Tuning an antibody Fv against a DivIVA domain-containing protein

An arginine on a helix is the most distinctive residue of this site, because the heavy and light chains of the starting antibody both close around it. It belongs to the target, a DivIVA domain-containing protein from Bifidobacterium bifidum.

Target sequence: MMTDMITSIQLDETPLRQSPQTKPGDRYRQQDVDTLLRLASFSLDHPNEKLALTAREIRTWGIPTTIYGYDKDEIDDLLDRIATTLEQLQSNGEETEAGR

Starting Fv: VH: EVKLHQSGAELVNPGASVKISCKAPGYTFTDYLMEWVKQRPGHGLEWIGEIFIKSGLTNYNEKFKDKATFTADTSSNTAYMQLSSLTSDDSAVYYCAKGFIQYWGQGTTVTVSS VL: DIELTQSPSSMYASLGERVTITCKASQDINKYLNWFQQKPGKSPKTLIYHADNLMDGVPSRFSGSGSGQDYSLIISSLEFEDMGIYYCLQYLIVPLTFGGGTKLELK

Co-folded model of the target and the binder:
Amino acid sequence: MMTDMITSIQLDETPLRQSPQTKPGDRYRQQDVDTLLRLASFSLDHPNEKLALTAREIRTWGIPTTIYGYDKDEIDDLLDRIATTLEQLQSNGEETEAGR
Amino acid sequence: EVKLHQSGAELVNPGASVKISCKAPGYTFTDYLMEWVKQRPGHGLEWIGEIFIKSGLTNYNEKFKDKATFTADTSSNTAYMQLSSLTSDDSAVYYCAKGFIQYWGQGTTVTVSS
Amino acid sequence: DIELTQSPSSMYASLGERVTITCKASQDINKYLNWFQQKPGKSPKTLIYHADNLMDGVPSRFSGSGSGQDYSLIISSLEFEDMGIYYCLQYLIVPLTFGGGTKLELK
């Protein structure tokens, strides 16, 4: 469980490289990924603020594919880690309030 | 209370550099990104870029990529922007802004003389 | 780059009037839009973030609405202190971009 968690620093330091597609739909557009990841980085530090993304929003974001871009499988794995982390941080906030 | 305090006005020669500071007390400095914005009469507002203080990750507007450099000092809760190779087009008011531009500094006027 | 078109560019209004200022984005920005106010010689003050969330300390006569490409700032009953220039800003797509402003003057 802790090995599936990610911090904002780990996200921001994650090396991402563009490359040509090897089959249709296996590359995501850089701009759209970068947009989502900068919002996710904020959310990992502020999981209970109104601007924070939810796991549902990340999982349904809808990222256009392209012929030259980020590897889809790598981004999907990264987004899964982010979504799982946000679920945990947002549940802990609710649990902490209730457990008082 | 978030109060961003920027360094004072600068009068500088063409070709020089200037470093603008933005002191950010009143919140956990490393938890928020800092944005930088340029305002000139007749040219509106322009986004220069941003820095995620905790990681040091920066994103620059392509227009300013060779002009501006962002740094931060977490021990003094201060963000910096250095502007290099100044020309008259760089004469403007420069703002720091916390988060996704939620709180603004008071602005720093830079005047590039001839 | 995302273009933000504000309307009107300037207007006169009377105390107590309902004022509506619009901002149209050149593409869908999914409510990643702020509204801020700037008075002459002063720094900007953010009023609304994420299209419809009021910043702390901002009077409740201010509200925001919209989605997709079309956004509005509403002042339900204009006060003297509301004079100034109002801007929209989008922060979904880098580079962040600003509207051209709407100057609000007392009639």

Nothing here has been tested at the bench, so the structures and all changes in binding are model predictions. Numbering is sequential along each chain, with no antibody scheme applied. Antibody residues are marked heavy or light, and the others belong to the target.

At the start, that arginine, Arg38, forms a salt bridge with heavy Glu50, hydrogen bonds to the backbone of light Tyr91, and lies against heavy Phe52, heavy Phe100 and light Val94. The site also offers a hydrophobic surface made of Leu39, Phe42, Leu51 and Trp61, and a polar stretch at Asp45, His46 and Glu49. Each candidate makes one replacement in the current lead and is compared with it.

1. Heavy Lys54Arg, in CDR-H2, is expected to reduce affinity sharply. The lysine rests on Ile9 and forms a salt bridge with Asp45, while the arginine version has no reliable modelled pose. Since the charge is preserved, the broader guanidinium group may fit poorly, but there are no trustworthy new contacts to confirm that. The starting design remains the current lead.

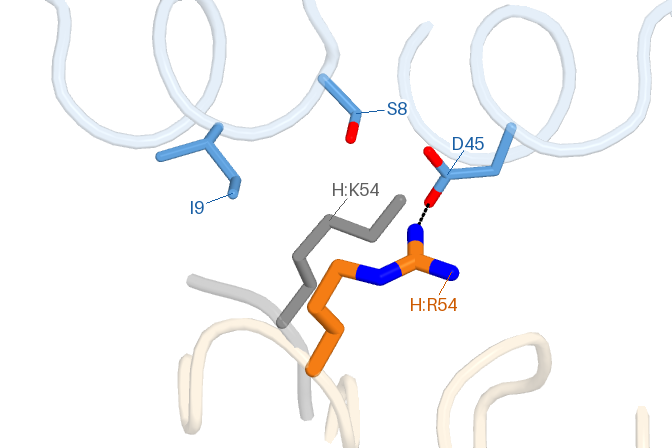
Heavy Lys54Arg beside Ser8, Ile9 and Asp45, with the old side chain in gray, the new one in orange and target residues in blue. In every panel, a dashed line is a polar contact in that particular model; the text counts only contacts that most of the models share.

2. Heavy Phe52Asp, also in CDR-H2, is expected to enhance affinity and becomes the current lead. The phenylalanine lies against Arg38 and Ser41, whereas the aspartate meets His46 and hydrogen bonds to it. The neighbors adjust too: heavy Leu33 reaches Phe42, heavy Lys54 leaves Ile9 to rest on Asp45 and bond to its backbone, and heavy Tyr32 gives up its His46 packing and its bond to Glu49. A carboxylate is a good partner for histidine, and the new network apparently outweighs the cost of sitting near the negative charge of Asp45.

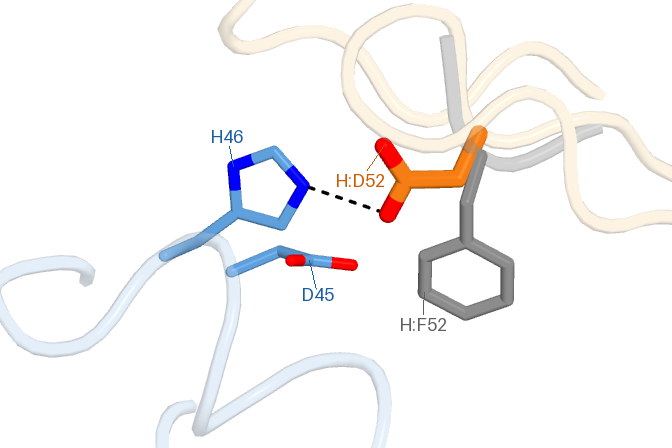
Heavy Phe52Asp with target Asp45 and His46, the old binder superposed on the new pose.

3. With heavy Ser55Val in CDR-H2, a large reduction in affinity is expected. In the current lead this serine hydrogen bonds to Asp45, and with valine the antibody cannot be placed with confidence. Putting a branched hydrocarbon where a hydroxyl meets a carboxylate probably undermines the polar network, so serine stays.

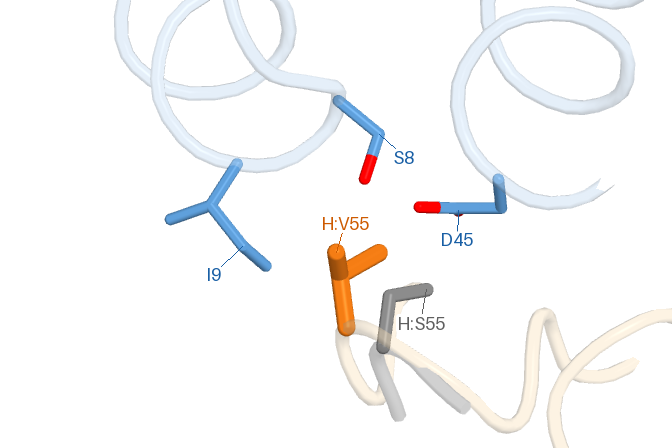
Heavy Ser55Val overlaid on the earlier pose, near target Ser8, Ile9 and Asp45.

4. Heavy Asn59Lys, further along CDR-H2, is expected to reduce affinity greatly and is dropped. The asparagine only grazes Arg38, and the lysine candidate has no dependable pose. Little direct contact is at stake, which suggests that the trouble is a new positive charge beside the arginine.

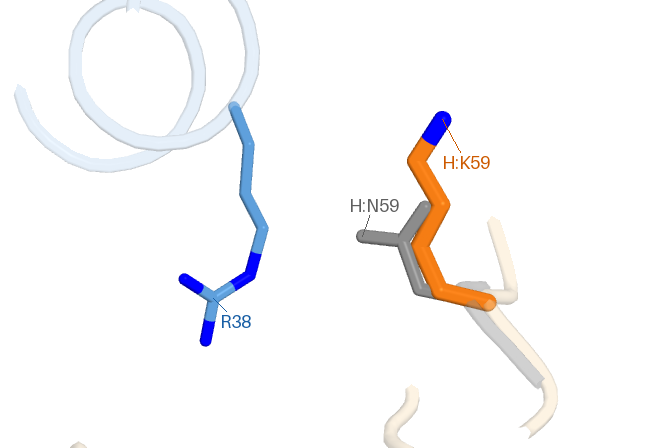
Heavy Asn59Lys overlaid on the earlier pose, next to target Arg38.

5. The CDR-L3 replacement light Leu96Asn is expected to reduce affinity steeply. Leucine makes only marginal contact with Arg38, yet with asparagine the binding geometry becomes uncertain. The target contacts do not explain this. The leucine, which is kept, may support the loop or the junction between the two chains.

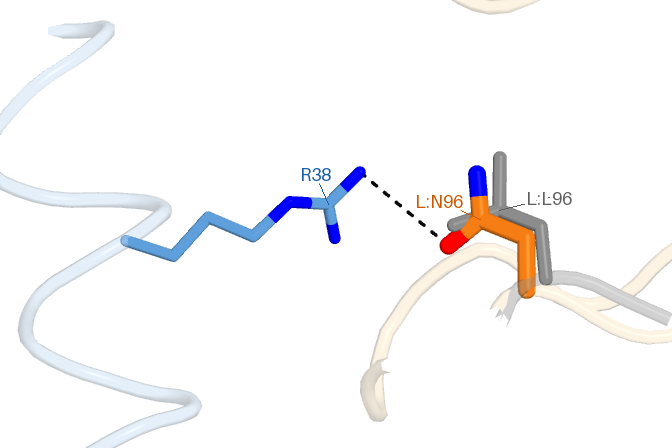
Light Leu96Asn and target Arg38.

6. Light Tyr32Ala, in CDR-L1, should reduce affinity by a wide margin according to the prediction. The tyrosine ring covers Leu39 and Trp61, and no convincing complex emerges with alanine. A methyl group presumably cannot span that hydrophobic surface, so the ring stays.

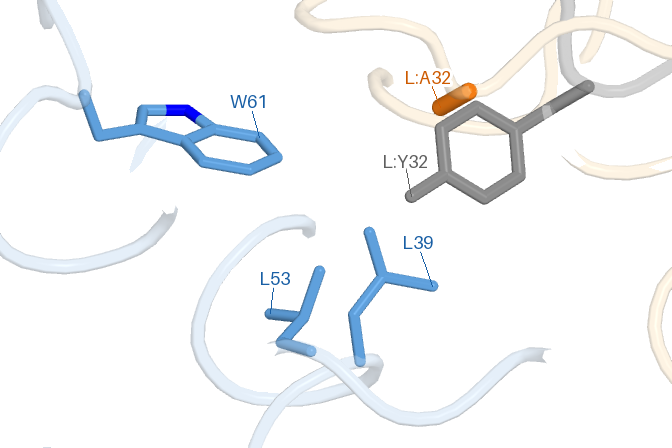
Light Tyr32Ala among target Leu39, Leu53 and Trp61.

7. In CDR-H3, heavy Phe100Lys is expected to reduce affinity severely. Phenylalanine sits against Phe42 and Leu51, whereas the lysine candidate has no well-defined placement. The likely cost is both lost aromatic packing and a charge pushed into nonpolar surroundings. The current lead is unchanged.

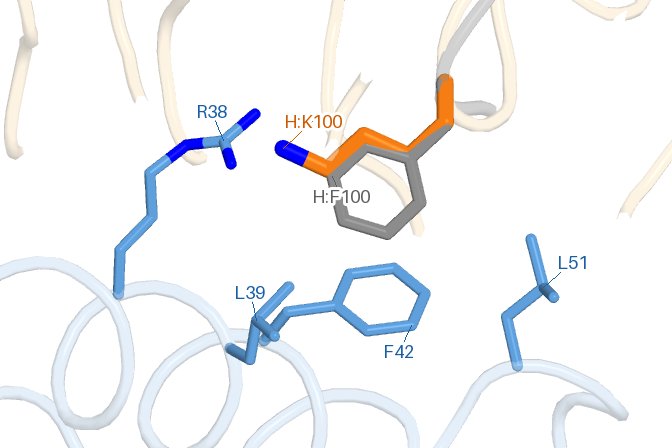
Heavy Phe100Lys overlaid on the earlier pose, with target Arg38, Leu39, Phe42 and Leu51.

8. Much reduced affinity is expected from heavy Leu33Trp in CDR-H1. The leucine contacts Phe42, and tryptophan leaves the pose unresolved. Both side chains are hydrophobic, so the indole may simply be too large for the space. Leucine is retained.

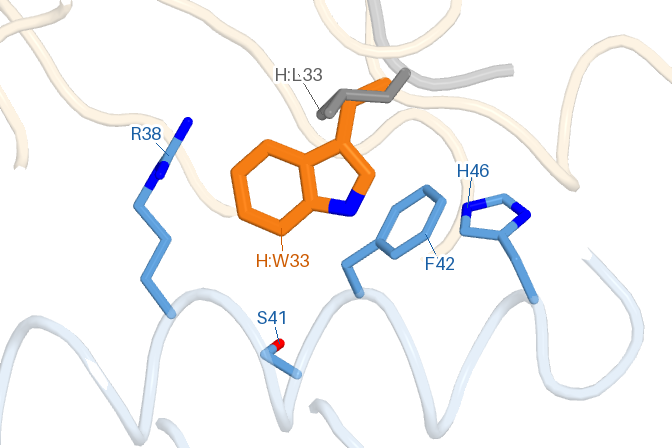
Heavy Leu33Trp overlaid on the earlier pose, with target Arg38, Ser41, Phe42 and His46.

9. Heavy Tyr32Pro, next door in CDR-H1, is expected to reduce affinity drastically and is set aside. The tyrosine now only brushes His46, but the proline candidate gives no credible pose. Losing the ring or constraining the backbone could disturb a loop whose flanking residues both engage the target.

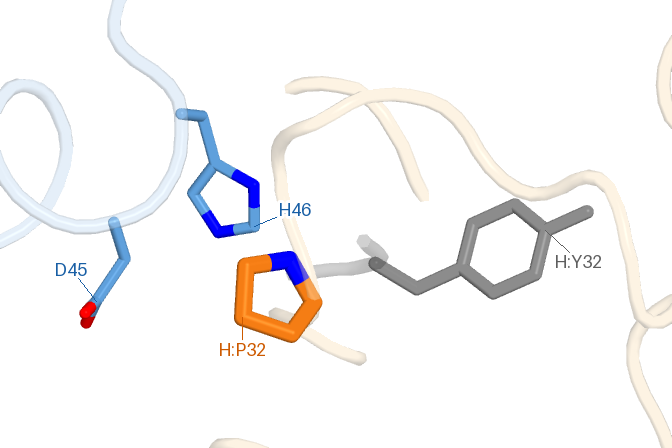
Heavy Tyr32Pro overlaid on the earlier pose, near target Asp45 and His46.

10. The framework replacement light Tyr49Met is expected to reduce affinity strongly. In the current lead the tyrosine leans on Leu51, and with methionine the arrangement of the complex is in doubt. A flexible chain may be a poor substitute for a flat, rigid ring against this target loop. Tyrosine stays.

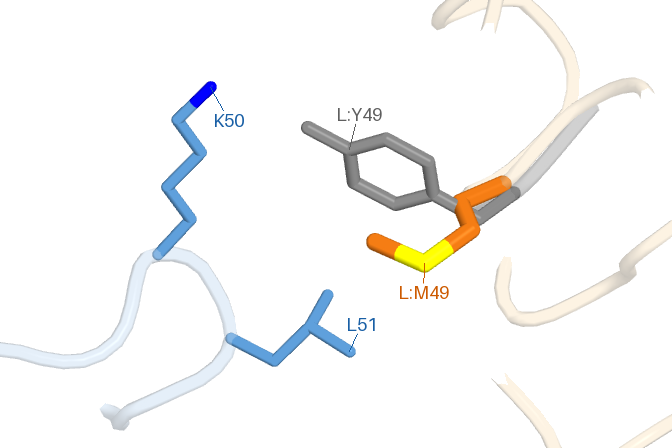
Light Tyr49Met overlaid on the earlier pose, beside target Lys50 and Leu51.

11. For light Leu92Ala in CDR-L3, the expectation is a major reduction in affinity. Leucine reaches both Thr35 and Trp61, while the alanine version cannot be positioned reliably. The shorter side chain probably leaves a gap beside the tryptophan, and the replacement is not kept.

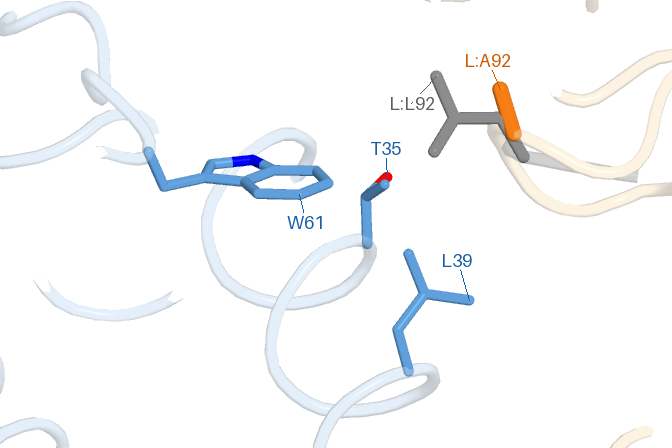
Light Leu92Ala overlaid on the earlier pose, with target Thr35, Leu39 and Trp61.

12. Light Val94Trp, in the same loop, is expected to reduce affinity sharply. Valine fits against Arg38, and no trustworthy pose is found with tryptophan. Crowding around the arginine is a plausible cause. The current lead stands.

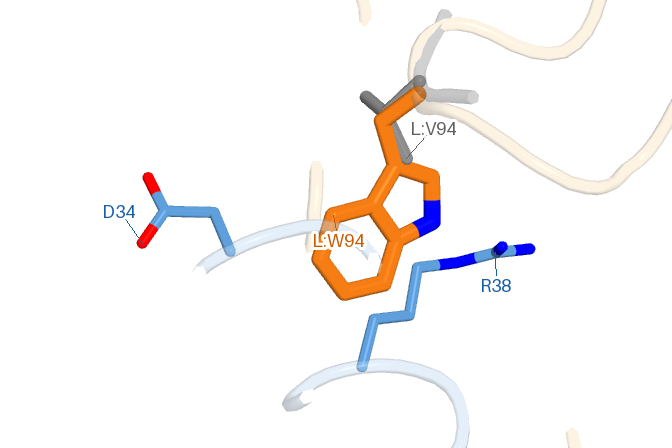
Light Val94Trp overlaid on the earlier pose, near target Asp34 and Arg38.

13. Light Tyr91Phe, in CDR-L3, is expected to enhance affinity and joins heavy Asp52 in the current lead. Either residue hydrogen bonds to Arg38 through its backbone and rests against Leu51, so the contacts do not account for the gain. One possibility is that removing the hydroxyl avoids burying a polar group without a good partner.

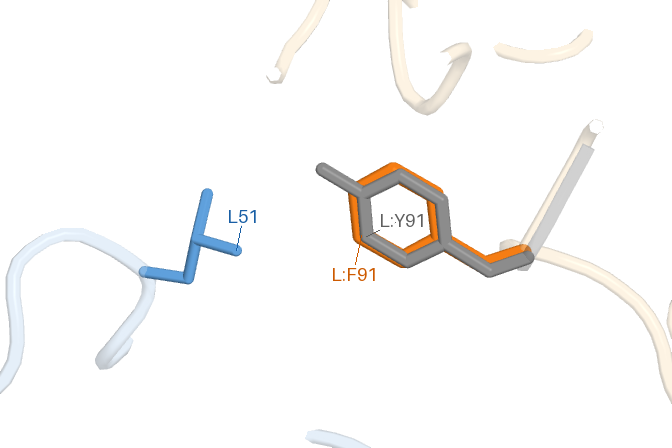
Light Tyr91Phe beside target Leu51.

14. Enhanced affinity is expected from light Asn30Arg in CDR-L1, and it is carried forward. Asparagine hardly reaches Trp61, whereas arginine lies against it and hydrogen bonds to the backbone of Trp61 and Gly62. The extra length seems to close the gap, and a guanidinium group is well suited to both an aromatic ring and the exposed carbonyls of a loop.

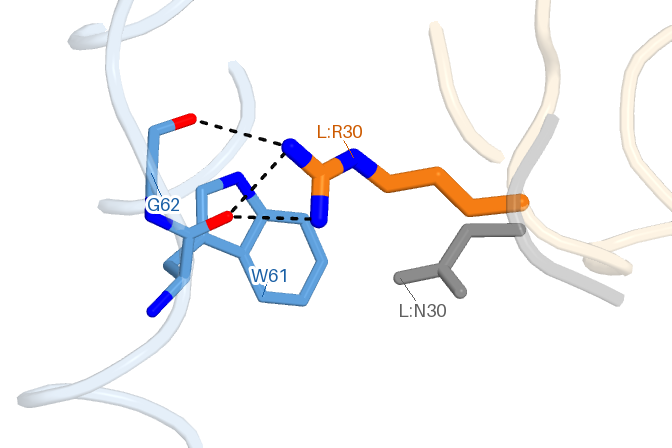
Light Asn30Arg with target Trp61 and Gly62.

15. Heavy Tyr32Gly, in CDR-H1, is expected to reduce affinity greatly. Glycine gains a backbone hydrogen bond to His46, which the tyrosine only skims. However, heavy Asp31 loses its own backbone bond to His46, heavy Leu33 leaves Phe42, and heavy Asp52 no longer rests against Asp45. Together with the proline result, this suggests that the tyrosine holds the loop in shape, and it is kept.

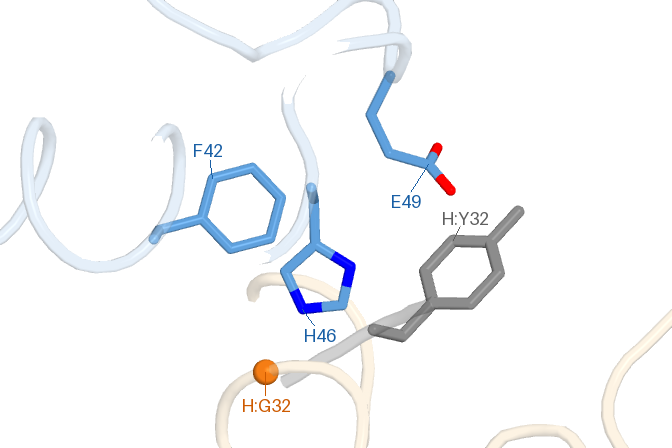
Heavy Tyr32Gly with target Phe42, His46 and Glu49.

16. Heavy Asp52Phe restores the starting CDR-H2 residue and is expected to reduce affinity by a large amount. The ring returns to Arg38 and Ser41, while heavy Tyr32 contacts Phe42 and His46 and bonds to Glu49 again. In exchange, the aspartate's bond to His46 disappears, along with the hydrogen bonds from heavy Lys54 and heavy Ser55 to Asp45. This supports the idea that the aspartate organizes a more valuable network, and it stays.

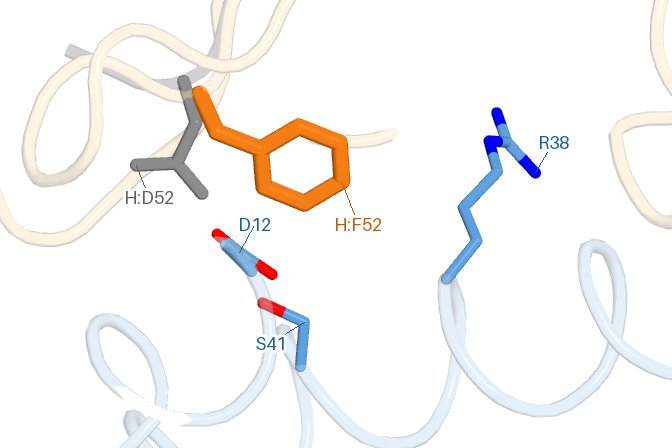
Heavy Asp52Phe with target Asp12, Arg38 and Ser41, the old binder superposed on the new pose.

17. With light Val94Ile in CDR-L3, affinity is expected to be much reduced. Isoleucine touches Arg38 as valine does, but the heavy chain contacts change. Heavy Glu50 presses against Arg38, heavy Tyr32 settles on His46, heavy Leu33 loses Phe42, and heavy Asp52 leaves Asp45 for the vicinity of another acid, Asp12. As with tryptophan, extra bulk here may upset how the whole Fv sits, so valine is retained.

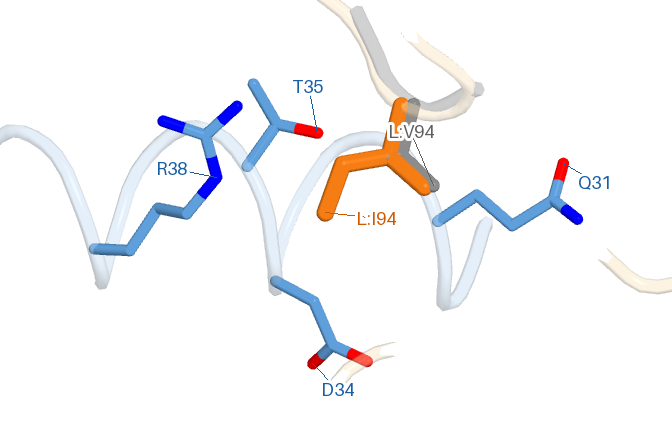
Light Val94Ile with target Gln31, Asp34, Thr35 and Arg38, the old binder superposed on the new pose.

18. Heavy Leu57Lys, in CDR-H2, is expected to reduce affinity steeply and is not adopted. Leucine lies against Ser8 and Asp12, while lysine scarcely meets Asp12 and forms no salt bridge with it. The antibody shifts, bringing light Asn53 onto Lys50 but breaking the heavy Asp31 bond to His46 and the packing of heavy Leu33 on Phe42 and heavy Asp52 on Asp45. The leucine's shape appears to matter more here than a complementary charge.

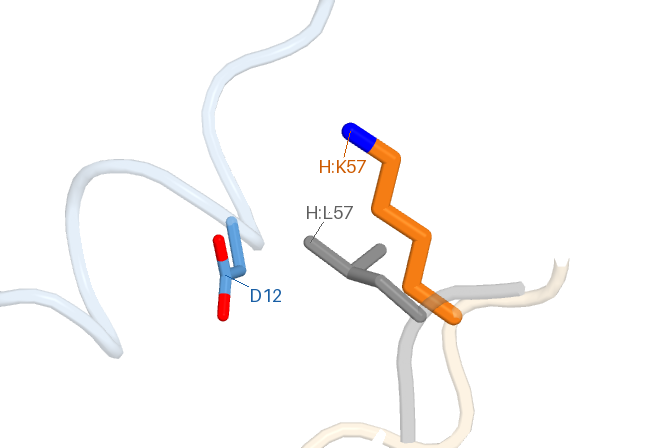
Heavy Leu57Lys with target Asp12, the old binder superposed on the new pose.

The best design overall is candidate 14, which combines heavy Phe52Asp, light Tyr91Phe and light Asn30Arg. Together these are expected to enhance affinity greatly over the start, and the interface is modelled with confidence.

Final Fv: VH: EVKLHQSGAELVNPGASVKISCKAPGYTFTDYLMEWVKQRPGHGLEWIGEIDIKSGLTNYNEKFKDKATFTADTSSNTAYMQLSSLTSDDSAVYYCAKGFIQYWGQGTTVTVSS VL: DIELTQSPSSMYASLGERVTITCKASQDIRKYLNWFQQKPGKSPKTLIYHADNLMDGVPSRFSGSGSGQDYSLIISSLEFEDMGIYYCLQFLIVPLTFGGGTKLELK

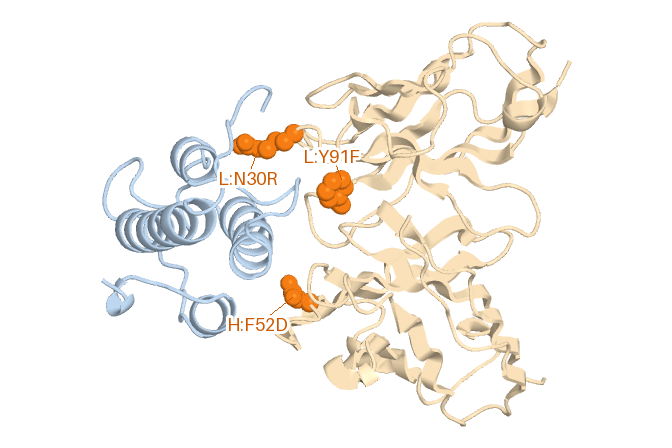
The whole final complex, with the target in pale blue, the binder in pale orange and side chains that differ from the start as orange spheres.

So what does this target want from a binder? Around Arg38, the predictions favor an acid at heavy 50, backbone hydrogen bonds from light 91 and light 92, and a compact valine at light 94. On the hydrophobic surface they favor rings at heavy 100, light 32 and light 91 (phenylalanine over tyrosine at light 91), with leucines at heavy 33 and light 92. Light Tyr49 adds a ring against the Lys50 and Leu51 loop, and light Arg30 supplies the reach to engage Trp61 and Gly62. At Asp45 and His46, they favor the polar set of heavy Asp52, heavy Lys54 and heavy Ser55, backed by the main chain of heavy Asp31, while heavy Leu57 covers Ser8 and Asp12.

The predictions argue against extra bulk at heavy 33, heavy 54 or light 94, against lysine at heavy 57, heavy 59 or heavy 100, and against making heavy 52 or heavy 55 nonpolar. They also disfavor trimming the side chains that cover Trp61, and they favor keeping heavy Tyr32 and light Leu96 even though both make very little contact with the target.